Minibinder design against a Campylobacterota mRNA interferase

The binder covers a surface of the target, an mRNA interferase from Campylobacterota, where helix, strand and loop residues meet and hydrophobic side chains lie among polar and charged ones.

The target sequence, possibly a single domain of the protein: MHFNIYWANLSPVVGREQAGHRPVLVISNDIENQMDIVTVIPVTSRKTGRKVYPNEVLFTLNGKEAILLCHQVRTISKQRLDKKISLLDPKLQQKVIDVLCMRFM

The starting design, a helical minibinder of 81 residues: QASLSSSERSEFRSFIAYLIAMAQSASDLDPSERERRVRLIRKEFRKRYDSPPMRRAVRKLRKRAKKNGNDDAAEFLEALL

In silico complex, binder last:
Amino acid sequence: MHFNIYWANLSPVVGREQAGHRPVLVISNDIENQMDIVTVIPVTSRKTGRKVYPNEVLFTLNGKEAILLCHQVRTISKQRLDKKISLLDPKLQQKVIDVLCMRFM
Amino acid sequence: QASLSSSERSEFRSFIAYLIAMAQSASDLDPSERERRVRLIRKEFRKRYDSPPMRRAVRKLRKRAKKNGNDDAAEFLEALL
């Protein structure tokens, strides 16, 4: 589960439009296995001209550019996780760790 | 004066990133869920990660969070100590 990308249902509580079915990176570890929760970083597609900020990580998902929004960490119910997509490349896992730690430098 | 190996420093750094993520997403949990998660993390911290270098790192992060006005993160980090 750790550092794997999953489809997830991030439906908003109040919105008429669903946040929808979108990829998330799971950053939870074994500690949270005793709870019915998972902590995730949301993924958004990189549209043409979209800047990648220092609190974000650019990567490739299914042949398309995508962005990890490391400042938008969420903790959600494990029931919101759906199909596993892929494991994040180890070098990019390290970059996510660096970005998270940088926020407290 | 305990020295950490390269592997130990990497593991501690990964755990610090994990703590930061937990602090950032604490509001996604109701108060009882937050309290239970803090208890589990503190137990694991004291079991596997409790060392003078790690405690210094957590205190430094708490001080930084307070300085930046991130009260939720500071409270979370304080609860681990």

Every structure and every effect on binding described here comes from a computer prediction, and none has been measured. Each design makes swaps in the reference, meaning the best binder so far, and is compared with it. Swaps carry forward only when a design becomes the reference.

1. In the binder's first helix, Ile16 grazes target Cys101 and Ile20 rests on target Phe104. What do I16E and I20W do together? The design comes out far behind in the prediction, with no reliable bound arrangement. A charge and a bulky ring may both fit poorly against this hydrophobic patch, but their effects cannot be separated.

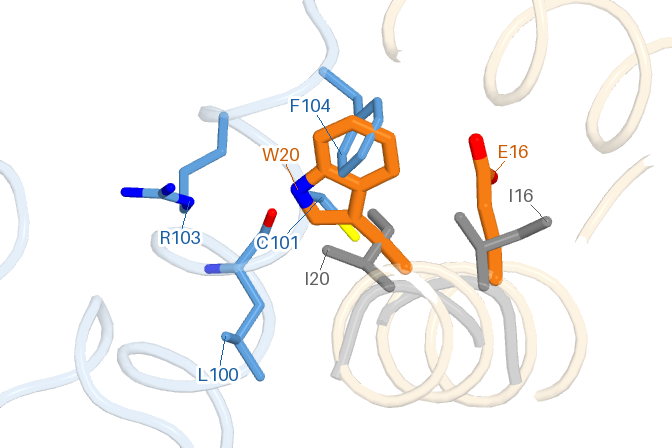
I16E and I20W are overlaid on the reference pose near target Cys101 and Phe104, with old side chains gray, new ones orange and target residues blue. Dashes in these pictures mark polar contacts in a single prediction; the text follows the consensus of the predictions, so the two can differ.

2. Binder Gln24 lies against target Val73, while Arg36, in the binder's second helix, touches target Met35 and hydrogen-bonds to the Gln34 backbone. How do Q24E and R36L fare? Predicted affinity falls steeply, and the binder's placement becomes uncertain. Leucine cannot supply that hydrogen bond, and glutamate brings charge next to a valine, so either could be responsible.

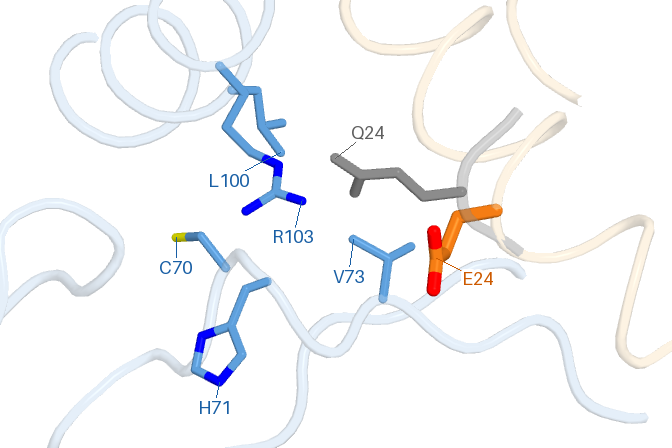
Q24E is overlaid on the reference pose near target Cys70, His71 and Val73.

3. Binder Tyr18, in the first helix, meets target Asn29 and Ile31, and Arg64, in the third, leans on target Phe104. What follows from Y18F and R64Q? Predicted binding is essentially unchanged, and the reference stays. Phe18 sits against target Ser28, Asn29 and Glu32, while Gln64 only brushes Phe104 and Met105. Both swaps may be tolerated here, or their effects may cancel.

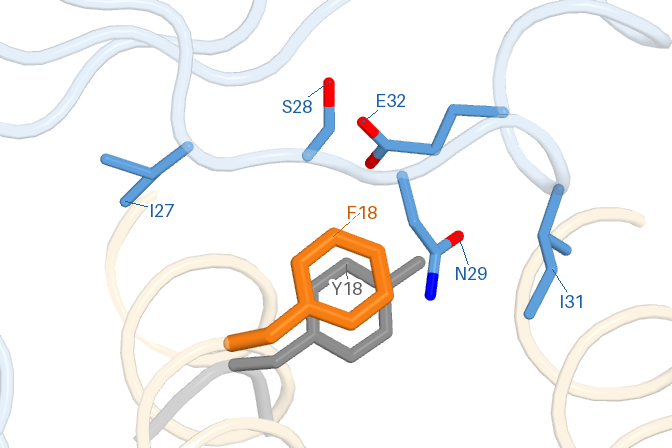
Y18F is shown with target Ser28, Asn29, Ile31 and Glu32.

4. Arg37, in the binder's second helix, forms a salt bridge with target Glu32, hydrogen-bonds to Thr75 and touches Met35. Binder Leu61, in the third, contacts target Phe104. What is the effect of R37S with L61W? This is a poorer predicted binder. Ser37 scarcely reaches target Met35 and Ile37, and Trp61 lies on Cys101 and Met105 instead of Phe104. The lost polar links or the altered packing could explain the decline.

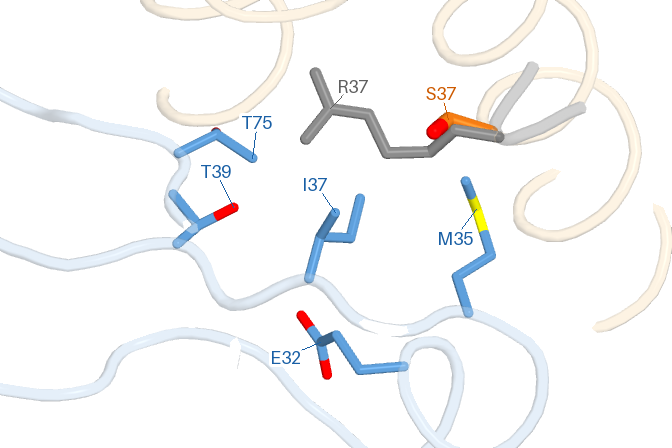
R37S appears beside target Glu32, Met35 and Thr75.

5. Binder Asp28, ending the first helix, pairs with target Arg74 and hydrogen-bonds to the Thr75 backbone, while binder Tyr18 touches Asn29 and Ile31. What happens with Y18F and D28E? The pair is predicted to impair binding severely, leaving no dependable pose. Since Y18F was tolerated in design 3, suspicion falls on glutamate, which keeps the charge but may be too long for aspartate's contacts.

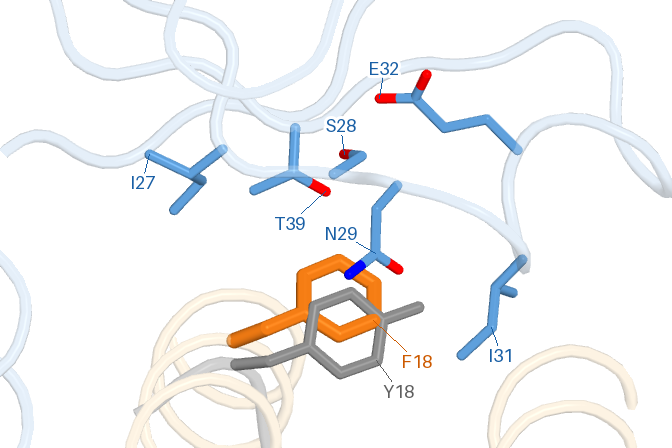
Y18F is drawn among target Asn29, Ile31, Glu32 and Thr39.

6. Arg13, in the binder's first helix, makes a salt bridge with target Asp98 and touches Cys101, and binder Leu61 meets target Phe104. Where do R13Y and L61K leave the design? It falls far behind in the prediction and cannot be placed with confidence. Tyrosine has no charge to offer Asp98, and lysine puts one beside an aromatic ring. Both may contribute.

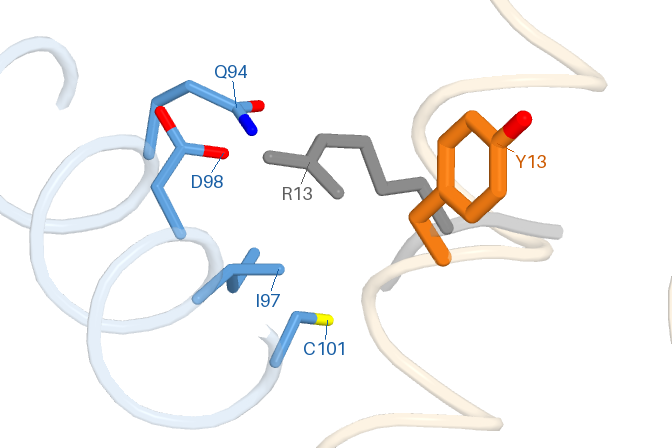
R13Y is shown near target Ile97, Asp98 and Cys101.

7. Binder Ala17 nestles against target Ile97 and Leu100, and Ala73, in the binder's fourth helix, touches target Phe104. How does the interface respond to A17P and A73N? The swaps are computed to be highly unfavorable, and no clear binding mode emerges. Proline probably distorts the first helix because it cannot donate a backbone hydrogen bond, though the polar asparagine may also cost something.

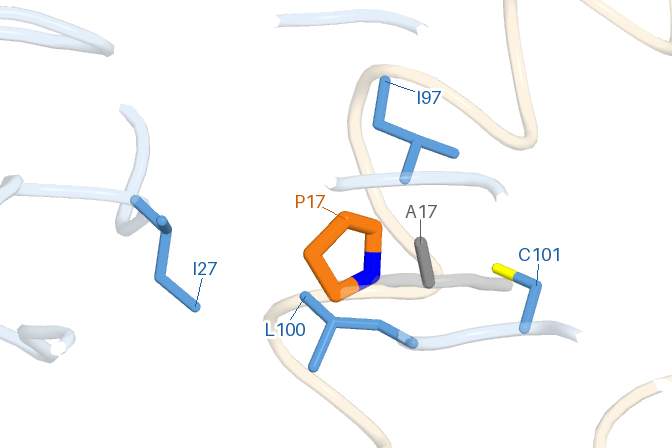
A17P appears with target Ile27, Ile97, Leu100 and Cys101.

8. In the binder's third helix, Leu61 contacts target Phe104, and Asn68 has no lasting partner on the target. What do L61I and N68D bring? Predicted affinity rises, and this design becomes the reference. Ile61 keeps the Phe104 contact, Asp68 forms a salt bridge with target Arg103, and the backbone of binder Gln24 gains a hydrogen bond to target Arg16. The new charge pair is a plausible reason, although neither swap is tested alone.

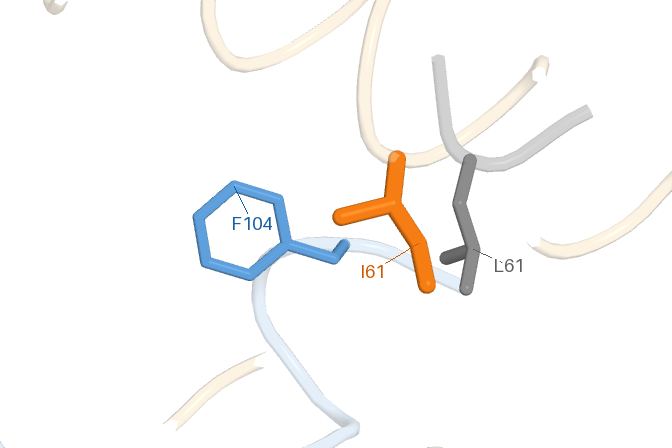
L61I is shown beside target Phe104.

9. Binder Arg13 pairs with target Asp98. Binder Arg64 now touches target Arg103 and Phe104, hydrogen-bonding to the Arg103 backbone while lying near its positive charge. What comes of R13K and R64Q? The design is a better predicted binder, and both swaps join the reference. Lys13 keeps the salt bridge and also lies along target Ile97, Cys101 and Met105. Gln64 still touches Arg103 and Phe104, and binder Lys60 gains a hydrogen bond to the Phe104 backbone. Broader packing, relief of charge repulsion or both may account for the gain.

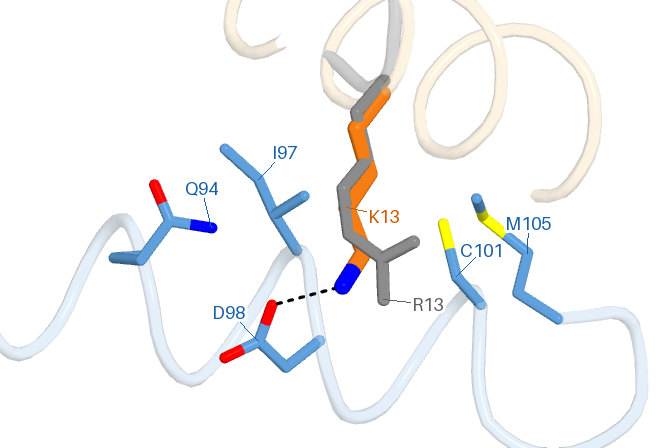
R13K is drawn with target Ile97, Asp98, Cys101 and Met105.

10. In this reference, binder Tyr18 hydrogen-bonds to target Glu32 besides touching Asn29 and Ile31, and binder Arg37 contacts Met35 and hydrogen-bonds to Thr75. How do Y18F and R37L compare? They come out behind in the prediction. Phe18 stays against the same target loop and Leu37 meets target Met35 and Ile37, but neither side chain can hydrogen-bond, which may explain the loss.

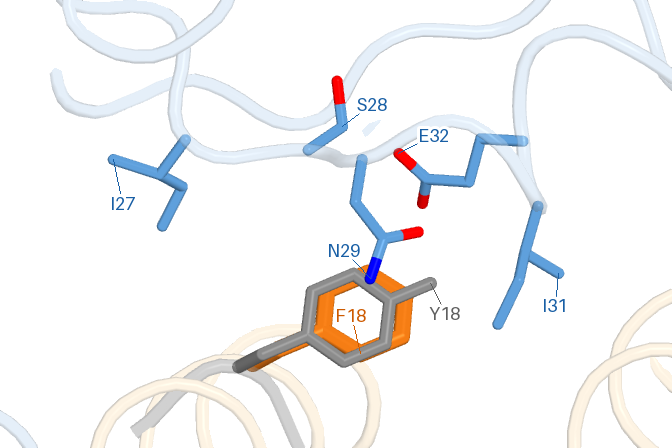
Y18F appears alongside target Ser28, Asn29, Ile31 and Glu32.

11. Ser27, in the binder's first helix, makes no regular target contact, whereas binder Arg37 reaches target Met35 and Thr75. What if S27K accompanies R37L? Predicted affinity stays about level, and neither swap is kept. Lys27 skims target Glu17 and Val73, and Leu37 retains the Met35 contact. Arginine's bond to Thr75 thus seems dispensable when packing remains, which points toward Y18F in design 10.

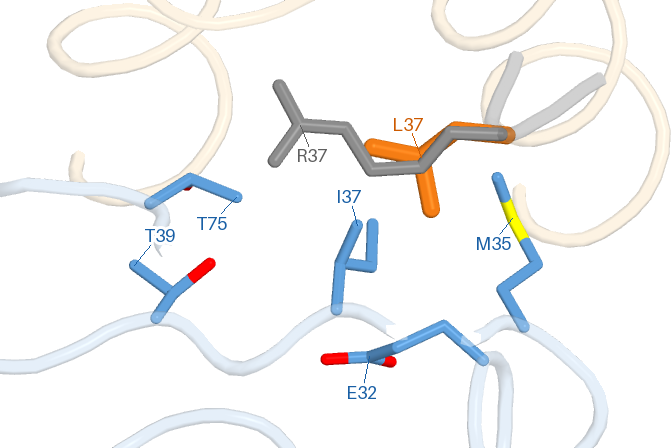
R37L is shown with target Met35, Ile37 and Thr75.

12. Binder Ser14, in the first helix, lightly touches target Ile97, and binder Arg36 hydrogen-bonds to target Gln34 and rests on Met35. What results from S14E and R36Q? The design is a much poorer predicted binder. Glu14 hydrogen-bonds to target His2 and contacts Ile97, but Gln36 keeps only Met35, and binder Lys13 loses packing against Asp98 and Cys101. The new contacts apparently fail to offset the disturbed ones.

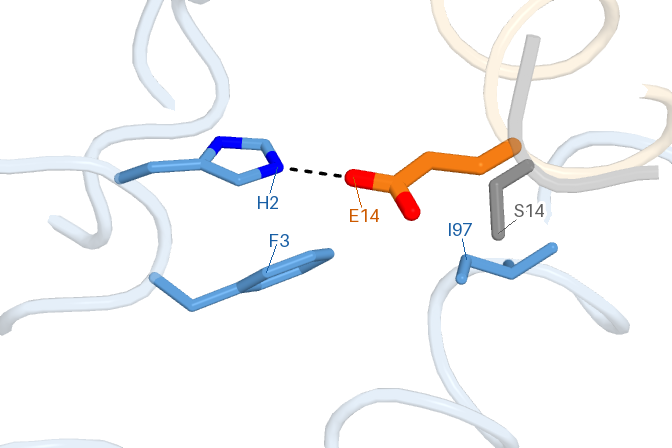
S14E is drawn near target His2, Phe3 and Ile97.

13. Binder Lys13 spans target Ile97, Asp98, Cys101 and Met105, and Ala21, on the same binder helix, sits against target Ile27. What do K13M and A21S do? Predicted affinity drops sharply, with no trustworthy pose to inspect. Methionine cannot form the Asp98 salt bridge, and serine brings a hydroxyl to a hydrophobic contact, so either may be at fault.

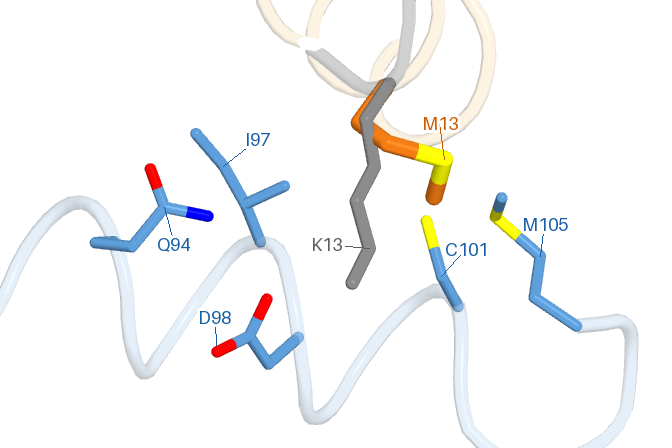
K13M is overlaid on the reference pose near target Ile97, Asp98, Cys101 and Met105.

14. Binder Tyr18 hydrogen-bonds to target Glu32, while binder Ser27 lacks a consistent partner. How does Y18F fare with S27K? The combination is computed to be unfavorable. Phe18 touches target Ser28, Asn29 and Glu32 without the hydrogen bond, and Lys27 finds no stable contact. As S27K was tolerated in design 11, the missing hydroxyl is the likelier cause.

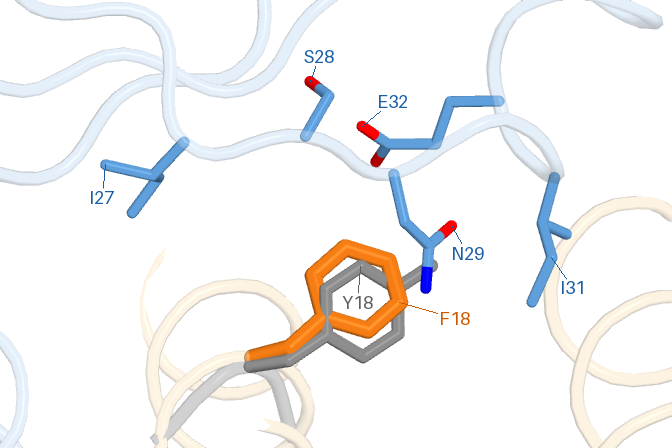
Y18F is pictured with target Ser28, Asn29, Ile31 and Glu32.

15. Ser32, in the binder's second helix, has no persistent target contact, and binder Tyr18 lies on target Asn29, Ile31 and Glu32. What about Y18F with S32G? The swaps are predicted to impair binding. Phe18 again meets target Ser28, Asn29 and Glu32 without a hydrogen bond, and Gly32 stays out of contact, though glycine could loosen its helix. Tyr18 lacked that bond in the starting design, which may be why design 3 showed no penalty.

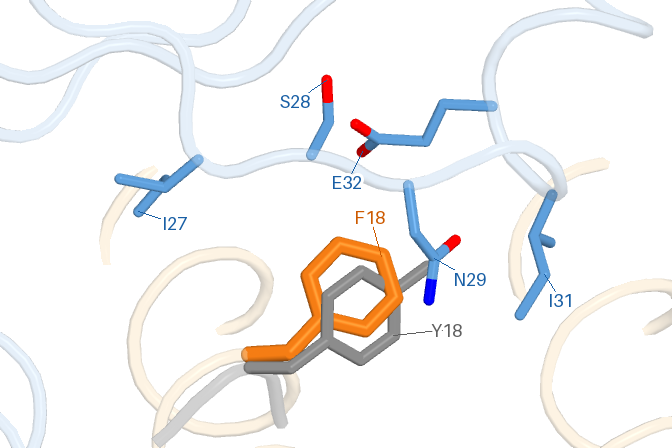
Y18F is displayed near target Ile27, Asn29, Ile31 and Glu32.

16. Along the binder's second helix, Leu40 fits against target Glu32, Gln34 and Met35, and Glu44 against target Ile31. What is the effect of L40N and E44S? The design comes out far behind in the prediction. Asn40 retains only Met35, Ser44 hardly reaches Ile31 and Glu32, and binder Tyr18 and Ile41 lose Ile31 too. These small polar side chains probably cover the target loop too thinly.

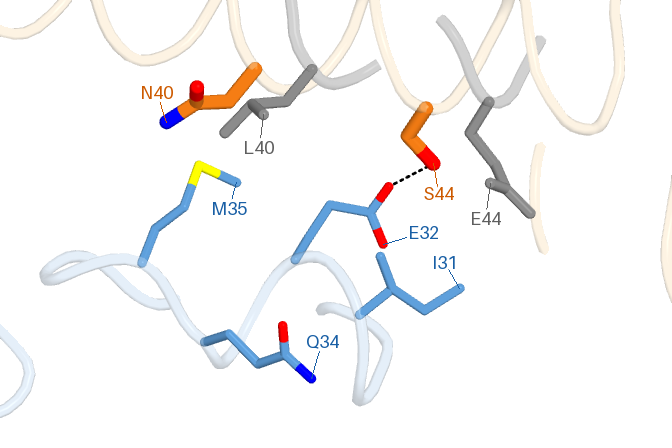
L40N and E44S are shown with target Ile31, Glu32, Gln34 and Met35.

17. Binder Ser14 grazes target Ile97, and binder Leu40 covers target Glu32, Gln34 and Met35. What happens with S14F and L40A? Predicted affinity falls a long way. Phe14 contacts target His2, Phe3 and Ile97, but Ala40 merely brushes Ile31, and binder Tyr18 loses its hold on Glu32. Together with design 16, this suggests that leucine's bulk matters, although enlarging position 14 also accompanied a large loss in design 12.

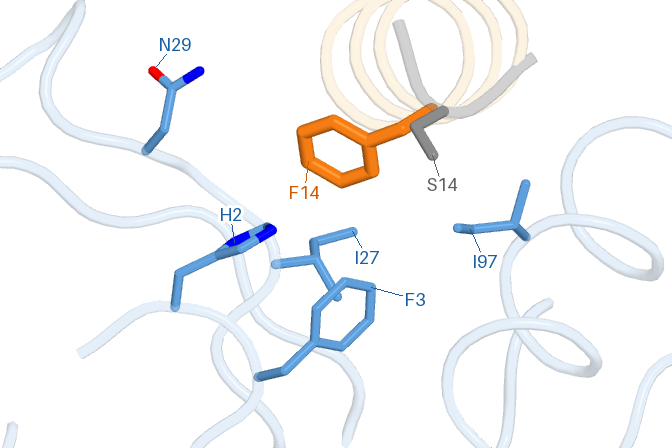
S14F appears beside target His2, Phe3 and Ile97.

The best design overall is design 9, which carries R13K, L61I, R64Q and N68D. It is a far better predicted binder than the starting design, and its interface is modelled with confidence.

Its sequence: QASLSSSERSEFKSFIAYLIAMAQSASDLDPSERERRVRLIRKEFRKRYDSPPMRRAVRKIRKQAKKDGNDDAAEFLEALL

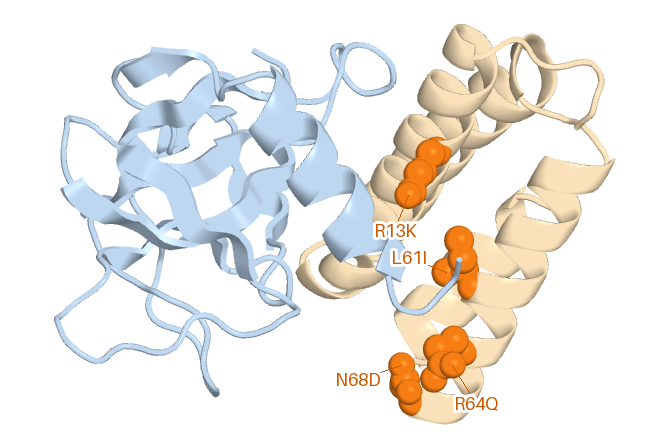
The final complex shows the target in pale blue and the binder in pale orange, with side chains that differ from the start as orange spheres.

The predictions favor a first helix that combines close hydrophobic packing with well-placed polar groups. Binder position 13 suits a positive side chain, such as lysine, opposite target Asp98. Ile16, Ala17, Ile20 and Ala21 supply a nonpolar face for target Ile27, Ile97, Leu100, Cys101, Phe104 and Met105. Binder Tyr18 offers a hydroxyl to target Glu32, while binder Ser25 and the short, acidic Asp28 engage target Arg74 and Thr75.

On the binder's second helix, the favored pattern is Arg36 bonding to target Gln34, enough length at position 37 to reach target Met35, leucine at 40, and Ile41 and Glu44 covering target Ile31. On the third, it is an aliphatic residue at 61 against target Phe104, with neutral Gln64 and acidic Asp68 beside target Arg103.

The predictions argue against charged or polar groups on the nonpolar face, proline in the first helix, large side chains at 14, shrinking 40 and 44, and removing the charge at 13 or the hydroxyl at 18. Because every design changes two residues, each of these single-position preferences remains an inference.